Engineer: The target is a methylated-DNA--protein-cysteine methyltransferase from *Caldisericum exile*, possibly one domain of it. Proteins of this family repair alkylated DNA by moving the alkyl group onto a cysteine of their own. The binder is an 84-residue minibinder. Here are the two starting sequences.
Target: MNYKICYEEIPLKVYTDGNKIYKIEFLKTCKENNIDFLAEFLKLLKEGRSVFFIDFEKIDPSIRLILETVYKIPYGTVTTYGEISKKVFNTNDYARFVGSALSKNPIPVLIPCHRVIDRNLRLHGFSGGLTLKEKLLKAEGIEIKNGKVDKRFLINL
Starting binder, the first template: MEKLSAAELMERLMEYAEFFLEAARRSDSGSEDGEDYELMFHIMGGLAKEYEKLLASGEEDDERLQRLVELFLEAAERFIEALQ

Computed backbone of the complex, before any changes:
């Protein structure tokens, strides 16, 4: 089953199996907006509680723990590729692998790979493009100036 | 995943690390797949070394490490199964 929503003017197609969310795609335009599903989506996005939940078991094993760790980044905050590497692997040496894993994120927005930035507080990369990453961060109240996120939004996990 | 002994996990980690090294060597230079195989080799080799130290020390199992080992073994098994 799938739901089409317009989150902060960002068009999303959300794929479910029962209450398990297993995929999100970016669409081109906000033609449809399932308001009842959007309400549950916002609960999940902001509070981590909904009748829907992420199906981590469908995520490739090699990236699953990375994406579970990314999922813990609170709404309205950011962290770095190196910090994710350190949390998962006990070393910041695998930040490049973290970046590769985030490029393969099947559930963007809800698994918030847009909240992962480089050590210089720059956005670096995003599967939907840097304009979309910036839009997602700004929708969460994160301040960005001259391509850099304000340091006050940076956390360690 | 079926529960394996520590020695079996170590042996499989090393076998699969070598598999990804060979896969990386057979890939086109600078290809996205070849880079991913090279990273998998380094990560799995590092996990094997970390797990070896844990076993030699007699310390309790690290829950993070055990889960990482199981996930990367599962990923390697899927690659090998797909070749058949």
């Amino acid at each position: 089953m799938n739901y089409k929503i317009c989150y902060e003017e960002i068009p999303l197609k959300v794929y479910t199996d029962g209450n398990k969310i297993y995929k999100i795609e970016f669409l081109k335009t906000c033609k449809e907006n399932n308001i009842d599903f959007l309400a549950e989506f916002l609960k999940l996005l902001k509070e981590g509680r909904s009748v829907f939940f992420i199906d981590f078991e469908k995520i490739d094993p090699s990236i699953r723990l990375i994406l579970e760790t990314v999922y813990k980044i609170p709404y309205g905050t950011v962290t770095t590729y190196g910090e994710i590497s350190k949390k998962v692997f006990n070393t910041n040496d695998y930040a490049r692998f973290v970046g590769s894993a985030l490029s393969k994120n099947p559930i963007p927005v809800l698994i918030p790979c847009h909240r992962v930035i480089d050590r210089n507080l720059r956005l670096h990369g995003f599967s939907g493009g840097l304009t979309l990453k910036e839009k997602l961060l700004k929708a969460e109240g994160i301040e960005i100036k001259n391509g850099k996120v304000d340091k006050r939004f940076l956390i360690n996990l | 995943m079926e529960k394996l002994s520590a020695a079996e996990l170590m042996e499989r980690l090393m076998e699969y690390a070598e598999f990804f090294l060979e896969a990386a060597r057979r890939s086109d230079s600078g290809s996205e797949d070849g880079e991913d195989y090279e990273l998998m080799f380094h990560i799995m080799g590092g996990l094997a070394k970390e797990y070896e130290k844990l076993l030699a020390s007699g310390e309790e199992d690290d829950e993070r490490l055990q889960r990482l080992v199981e996930l990367f073994l599962e990923a390697a098994e899927r690659f090998i199964e797909a070749l058949q």
Which part of the target does the binder sit on?

Analyst: A surface built from helices and loops. The helical residues include R64, L65, E68, V88, F89, R96, F97, S100, A101 and K104; the loops add D60 to I63, N90 and Y94. So greasy patches lie beside several positive charges. All of this, structures and outcomes alike, is computed, and nothing here has been measured.

Engineer: And how does the template meet it?

Analyst: With two helices. On helix 2, the binder's E35 forms a salt bridge with the target's R96, D36 bonds to S100 and K104, and L39, M40 and I43 pack around F97. On helix 3, R64, R67, L68, L71, F72, E74, A75 and R78 cover the stretch from P61 to E68, plus V88, F89 and N90.

Engineer: The first candidate carries L68I + R78W, both on helix 3. How does it stack up against the template on binding?

Analyst: Far behind it, by prediction, so the template stays. L68 packs on the target's L65, V88 and F89, while R78 lies against P61 with its charge close to the target's like-charged R64. With both edits, the model finds no placement it trusts. Isoleucine is as greasy as leucine but branches differently, which may matter in that pocket; the pair can't be separated here.

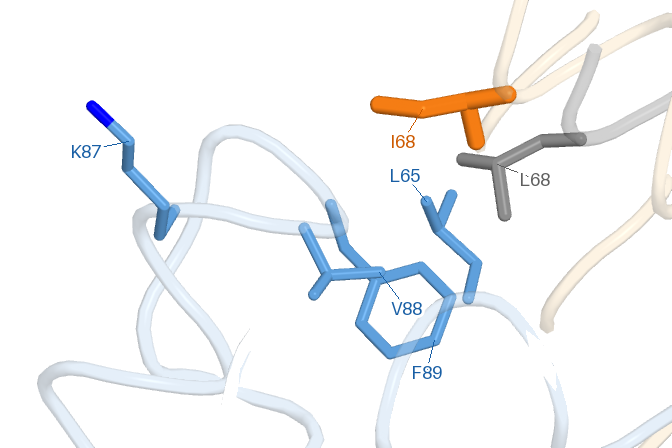
Close-up of L68I, with the old side chain in gray, the new one in orange and the target's L65, K87, V88 and F89 in blue. Each close-up shows one of several predicted models, with close polar atoms joined by dashes; the discussion ignores those that don't recur across predictions.

Engineer: Next is E35N + R67M, one edit on each helix. Does it hurt the binder's binding?

Analyst: Yes, the predicted loss is large, and the template is kept. Each original residue makes a salt bridge: the binder's E35 with the target's R96, and the binder's R67 with the target's E68. Neither asparagine nor methionine carries a charge, so both pairings go, which probably contributes to the binder losing a dependable position. Which loss weighs more is unknown.

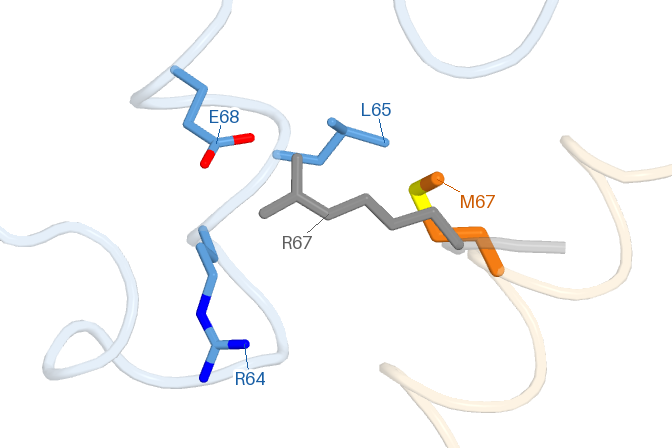
Close-up of R67M beside the target's R64, L65 and E68.

Engineer: Then R64N, a single edit on helix 3. Does it leave the binder's affinity intact?

Analyst: No, predicted affinity drops sharply, and the template is unchanged. The binder's R64 hydrogen-bonds to the backbone of the target's V88 and packs on N90. Asparagine is polar too, but much shorter and uncharged, so it may not reach as arginine does. The modelled complex has no reliable arrangement from which to read new contacts.

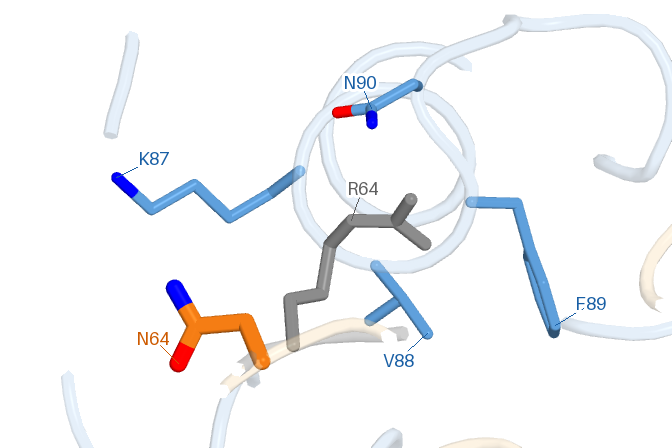
Close-up of R64N beside the target's K87, V88, F89 and N90.

Engineer: Now L68F, back at the leucine on helix 3. Is it harmful or helpful to the complex with the target?

Analyst: Harmful, and strongly so, in the prediction; the template holds. L68 sits against the target's L65, V88 and F89. Phenylalanine stays hydrophobic but is bulkier and flat, and the likely trouble is fit, not polarity. Here the edit stands alone, and the binding pose still becomes uncertain.

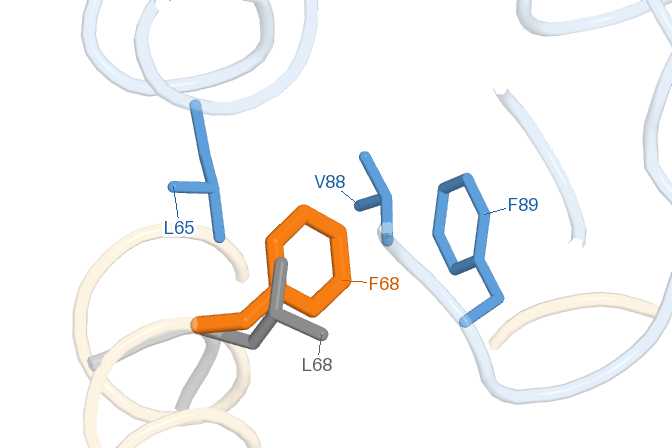
Close-up of L68F beside the target's L65, V88 and F89.

Engineer: The next candidate has R67Y + L71Q, one turn apart on helix 3. How does it compare with the template on binding?

Analyst: It is predicted to be far behind, so neither edit is carried forward. R67 gives the salt bridge to the target's E68, and L71 packs on P61 and the target's R64. Tyrosine lacks the positive charge and glutamine swaps a greasy surface for a polar one. Either change could plausibly weaken the contact, and together they leave the model unsure how the binder docks.

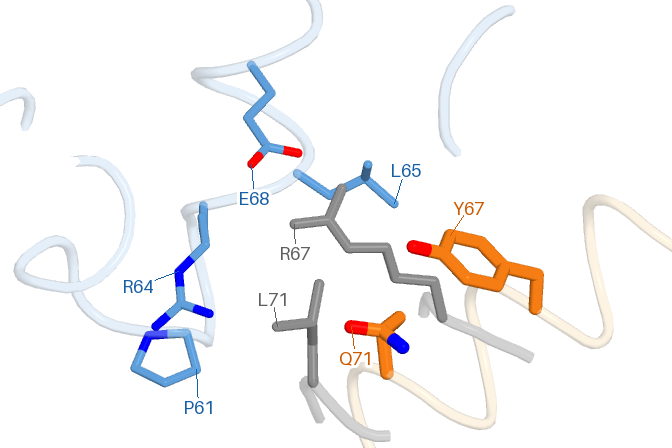
Close-up of R67Y + L71Q beside the target's P61, R64, L65 and E68.

Engineer: L68V is next, a trim at the same leucine. Does it hurt binding?

Analyst: Yes, by a wide margin in the prediction, and the template remains. Valine is hydrophobic like leucine but shorter, so it probably fills less of the space beside the target's L65, V88 and F89. As with phenylalanine, no trustworthy pose comes out.

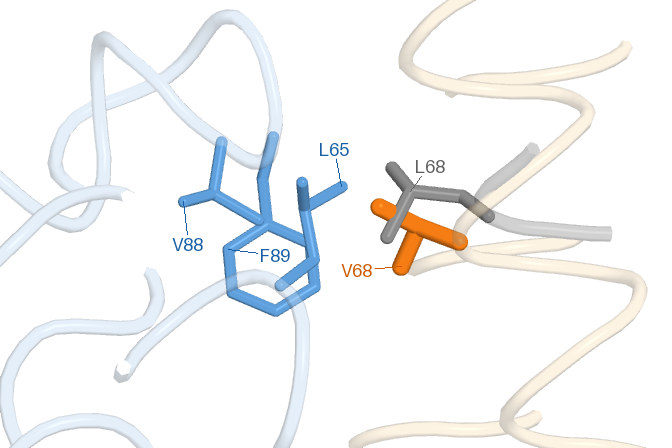
Close-up of L68V beside the target's L65, V88 and F89.

Engineer: Over to helix 2, with L39S + I43M. Does the binder keep its affinity?

Analyst: No, it is predicted to drop, though less severely than in the candidates so far. The template stands. L39 packs on the target's F97, and serine only grazes it. M43 keeps all three of I43's partners, F89, Y94 and F97. Nearby, D36 loses its hydrogen bond to S100, M40 its packing on F97, and F72 its packing on F89. Serine is small and polar, a poor partner for an aromatic ring, which may explain part of the loss; methionine's share is unclear.

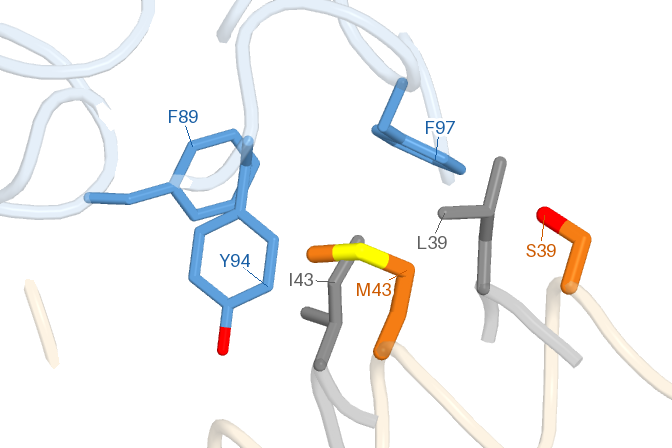
Close-up of L39S + I43M beside the target's F89, Y94 and F97.

Engineer: L71Q now comes by itself. Is it harmful or helpful to the complex?

Analyst: Harmful, with a large predicted loss, so the leucine stays in the template. L71 lies against the target's P61 and R64. Glutamine is similar in length but polar, and likely gives up hydrophobic contact there. This edit alone is enough to leave the modelled binder without a settled position.

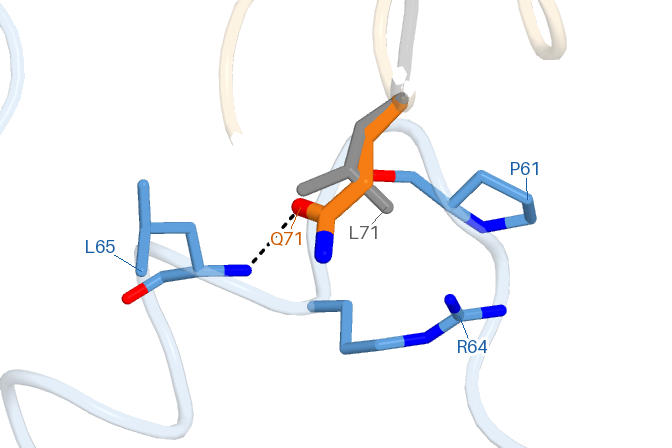
Close-up of L71Q beside the target's P61, R64 and L65.

Engineer: Next, E74R, which reverses a charge on helix 3. How does it rank against the template?

Analyst: Far behind on predicted binding; the template keeps its glutamate. E74 packs on the target's P61, in a neighborhood that also holds the target's R64. Arginine adds a positive charge near another one, so repulsion is a possible cause. That is tentative, since the model gives no reliable contacts for the new side chain.

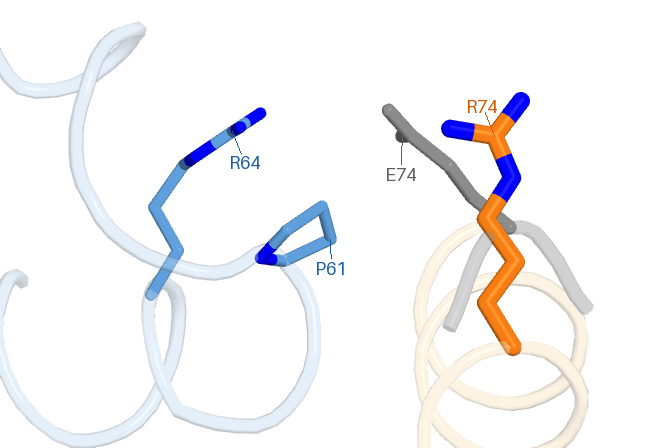
Close-up of E74R beside the target's P61 and R64.

Engineer: What about R67H? Does it hurt the binder's binding?

Analyst: Yes, heavily, according to the prediction, and the template is retained. The binder's R67 pairs with the target's E68. Histidine is shorter and mostly uncharged near neutral pH, so it is a weaker candidate for that salt bridge. Methionine and tyrosine, tried here alongside other edits, lack the charge as well.

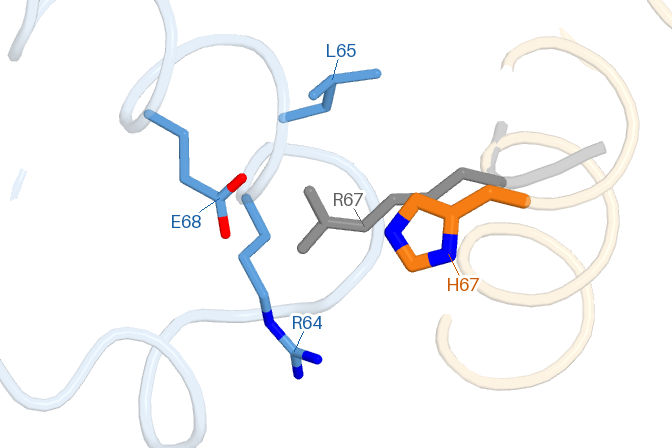
Close-up of R67H, laid onto the earlier design's pose, beside the target's R64, L65 and E68.

Engineer: Now D62I + L68F, a loop edit joined to the phenylalanine seen before. Does this leave affinity intact?

Analyst: No, a steep drop is predicted, and the template does not change. D62 has no steady contact with the target, so its replacement removes nothing visible at the interface. L68F gave a similarly large loss alone, and bulk at that spot remains the likelier problem. What D62I adds can't be told from this pair.

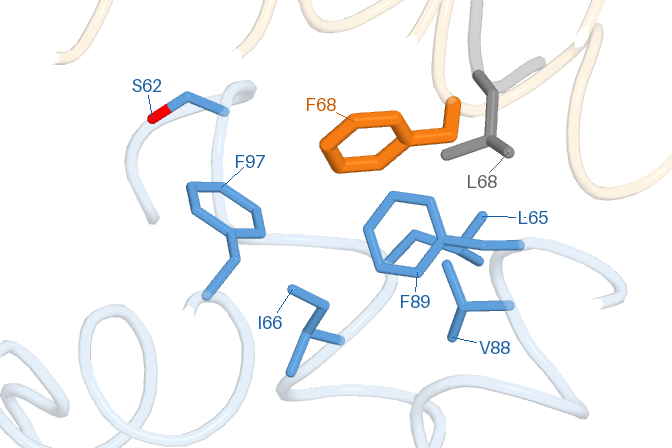
Close-up of L68F beside the target's S62, L65, I66, V88, F89 and F97.

Engineer: R64Y + R78W puts two aromatics on helix 3. Harmful or helpful to the complex?

Analyst: Harmful, and markedly so, by prediction; both arginines stay in the template. The binder's R64 holds the backbone of the target's V88 and packs on N90, while R78 packs on P61. Tyrosine is large but uncharged, so it may not replace what arginine does at position 64. R78W has appeared only in company, so its own effect is still open.

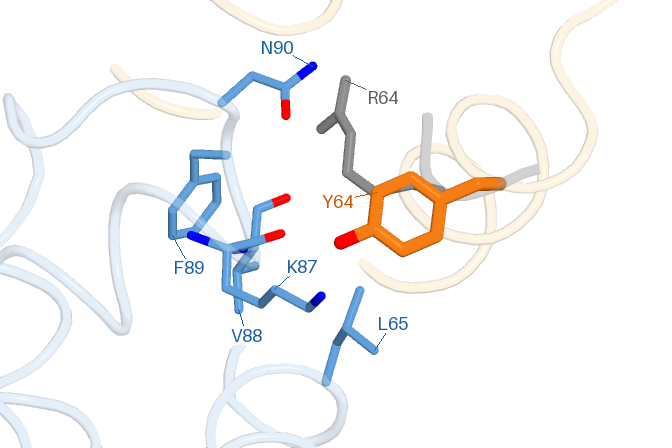
Close-up of R64Y, laid onto the earlier design's pose, beside the target's L65, K87, V88, F89 and N90.

Engineer: Back on helix 2, I43V removes one carbon. How does it stack up against the template?

Analyst: Far ahead of it in predicted binding, so V43 enters the template. Valine packs on the same three target residues as isoleucine did: F89, Y94 and F97. The one gain listed is elsewhere, where A75 now also packs on P61. A slightly smaller side chain may sit more easily among those rings, but the contacts hardly account for so large an effect.

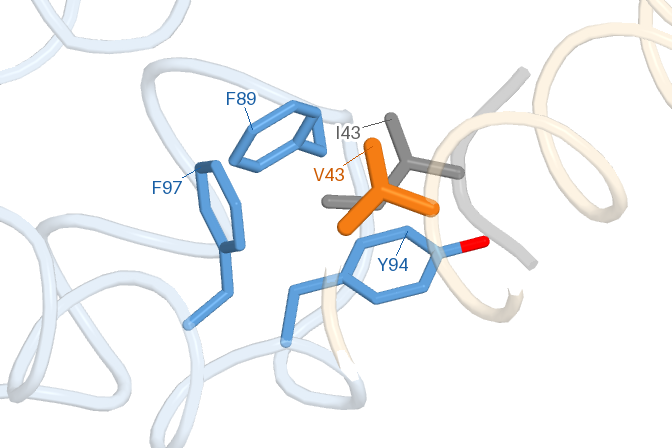
Close-up of I43V beside the target's F89, Y94 and F97.

Engineer: On that new template comes D36W + L39Q. Does it hurt binding?

Analyst: No, it is predicted to help, and both edits are carried forward. D36 gives up its hydrogen bond to S100 and its salt bridge with K104; W36 instead packs on I63, F97, S100, A101 and K104. Q39 keeps L39's packing on R96 and F97, and adds hydrogen bonds to S100 and to the backbone of F97. L71 also regains packing on the target's R64. Broad aromatic contact plus new polar bonds probably outweighs the lost charge pair, though the two edits can't be credited separately.

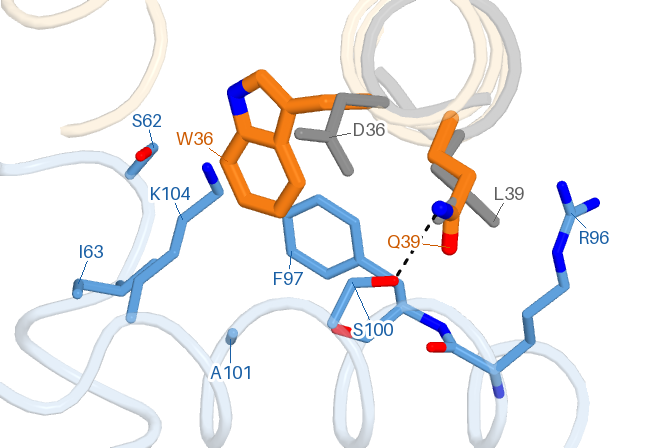
Close-up of D36W + L39Q beside the target's S62, I63, R96, F97, S100, A101 and K104.

Engineer: R64G strips the side chain from the binder's R64. Does affinity survive?

Analyst: Not fully: a plain drop is predicted, and the arginine stays. In this template R64 hydrogen-bonds to the backbone of the target's V88. Glycine has no side chain to do so and makes no steady contact, and L71 loses its packing on the target's R64. The missing bond is the likeliest reason.

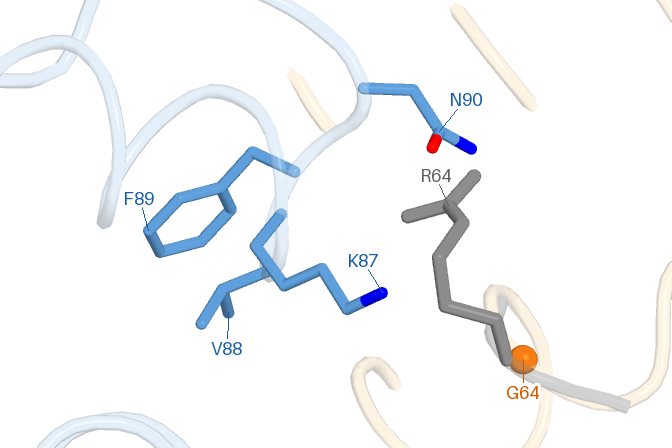
Close-up of R64G beside the target's K87, V88, F89 and N90.

Engineer: Last, E74K, another positive residue at position 74. Harmful or helpful?

Analyst: Neither; predicted binding is about the same, and the template keeps E74. Lysine still packs on the target's P61, though its charge lies close to the target's R64. Charge alone therefore can't explain the large loss with E74R, which was tried on an earlier template. The contacts don't settle the difference.

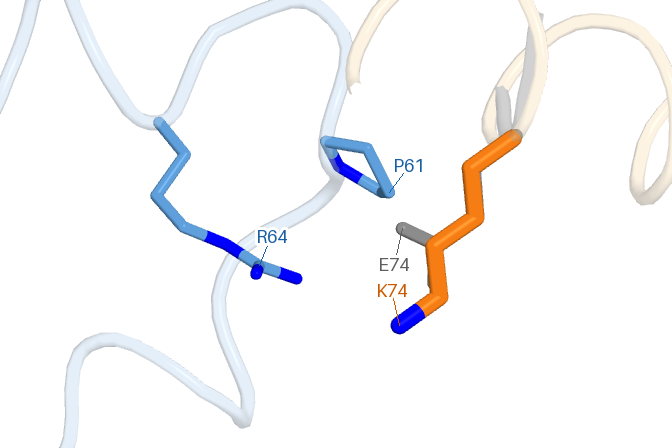
Close-up of E74K beside the target's P61 and R64.

Engineer: Which design finishes as the overall best?

Analyst: The template carrying I43V, D36W and L39Q, predicted to bind far better than the starting design.
Final binder: MEKLSAAELMERLMEYAEFFLEAARRSDSGSEDGEWYEQMFHVMGGLAKEYEKLLASGEEDDERLQRLVELFLEAAERFIEALQ

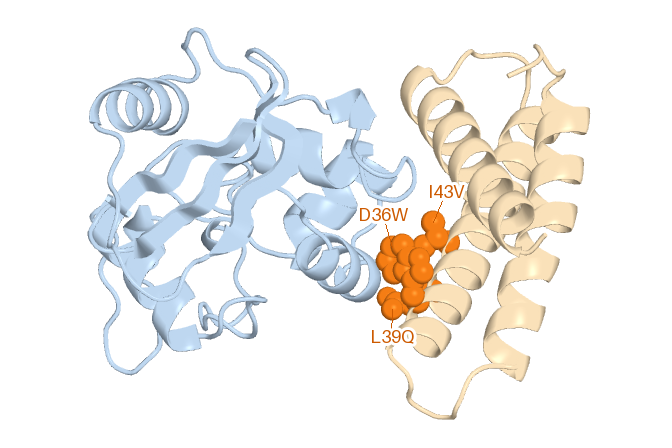
The whole final complex, with the target in pale blue, the binder in pale orange and the side chains that differ from the start as orange spheres.

Engineer: So what does this target want from a binder?

Analyst: On helix 3, the predictions favor leucine at 68, against the target's L65, V88 and F89; isoleucine, valine and phenylalanine all did badly, though isoleucine was only tried with a partner. They favor a hydrophobic residue at 71 over glutamine, and arginine at 64, where asparagine and glycine each lost ground alone. Position 67 calls for a positive charge facing the target's E68, and histidine is best avoided.

On helix 2, they favor a compact, branched greasy residue at 43, with valine well ahead of isoleucine. Around F97, S100 and K104, a broad aromatic at 36 with a longer polar side chain at 39 looks good as a pair. Serine at 39 is doubtful, having been tried only with I43M. Position 74 accepts glutamate or lysine, but arginine there is a risk. Whether any of these designs really binds is still unknown.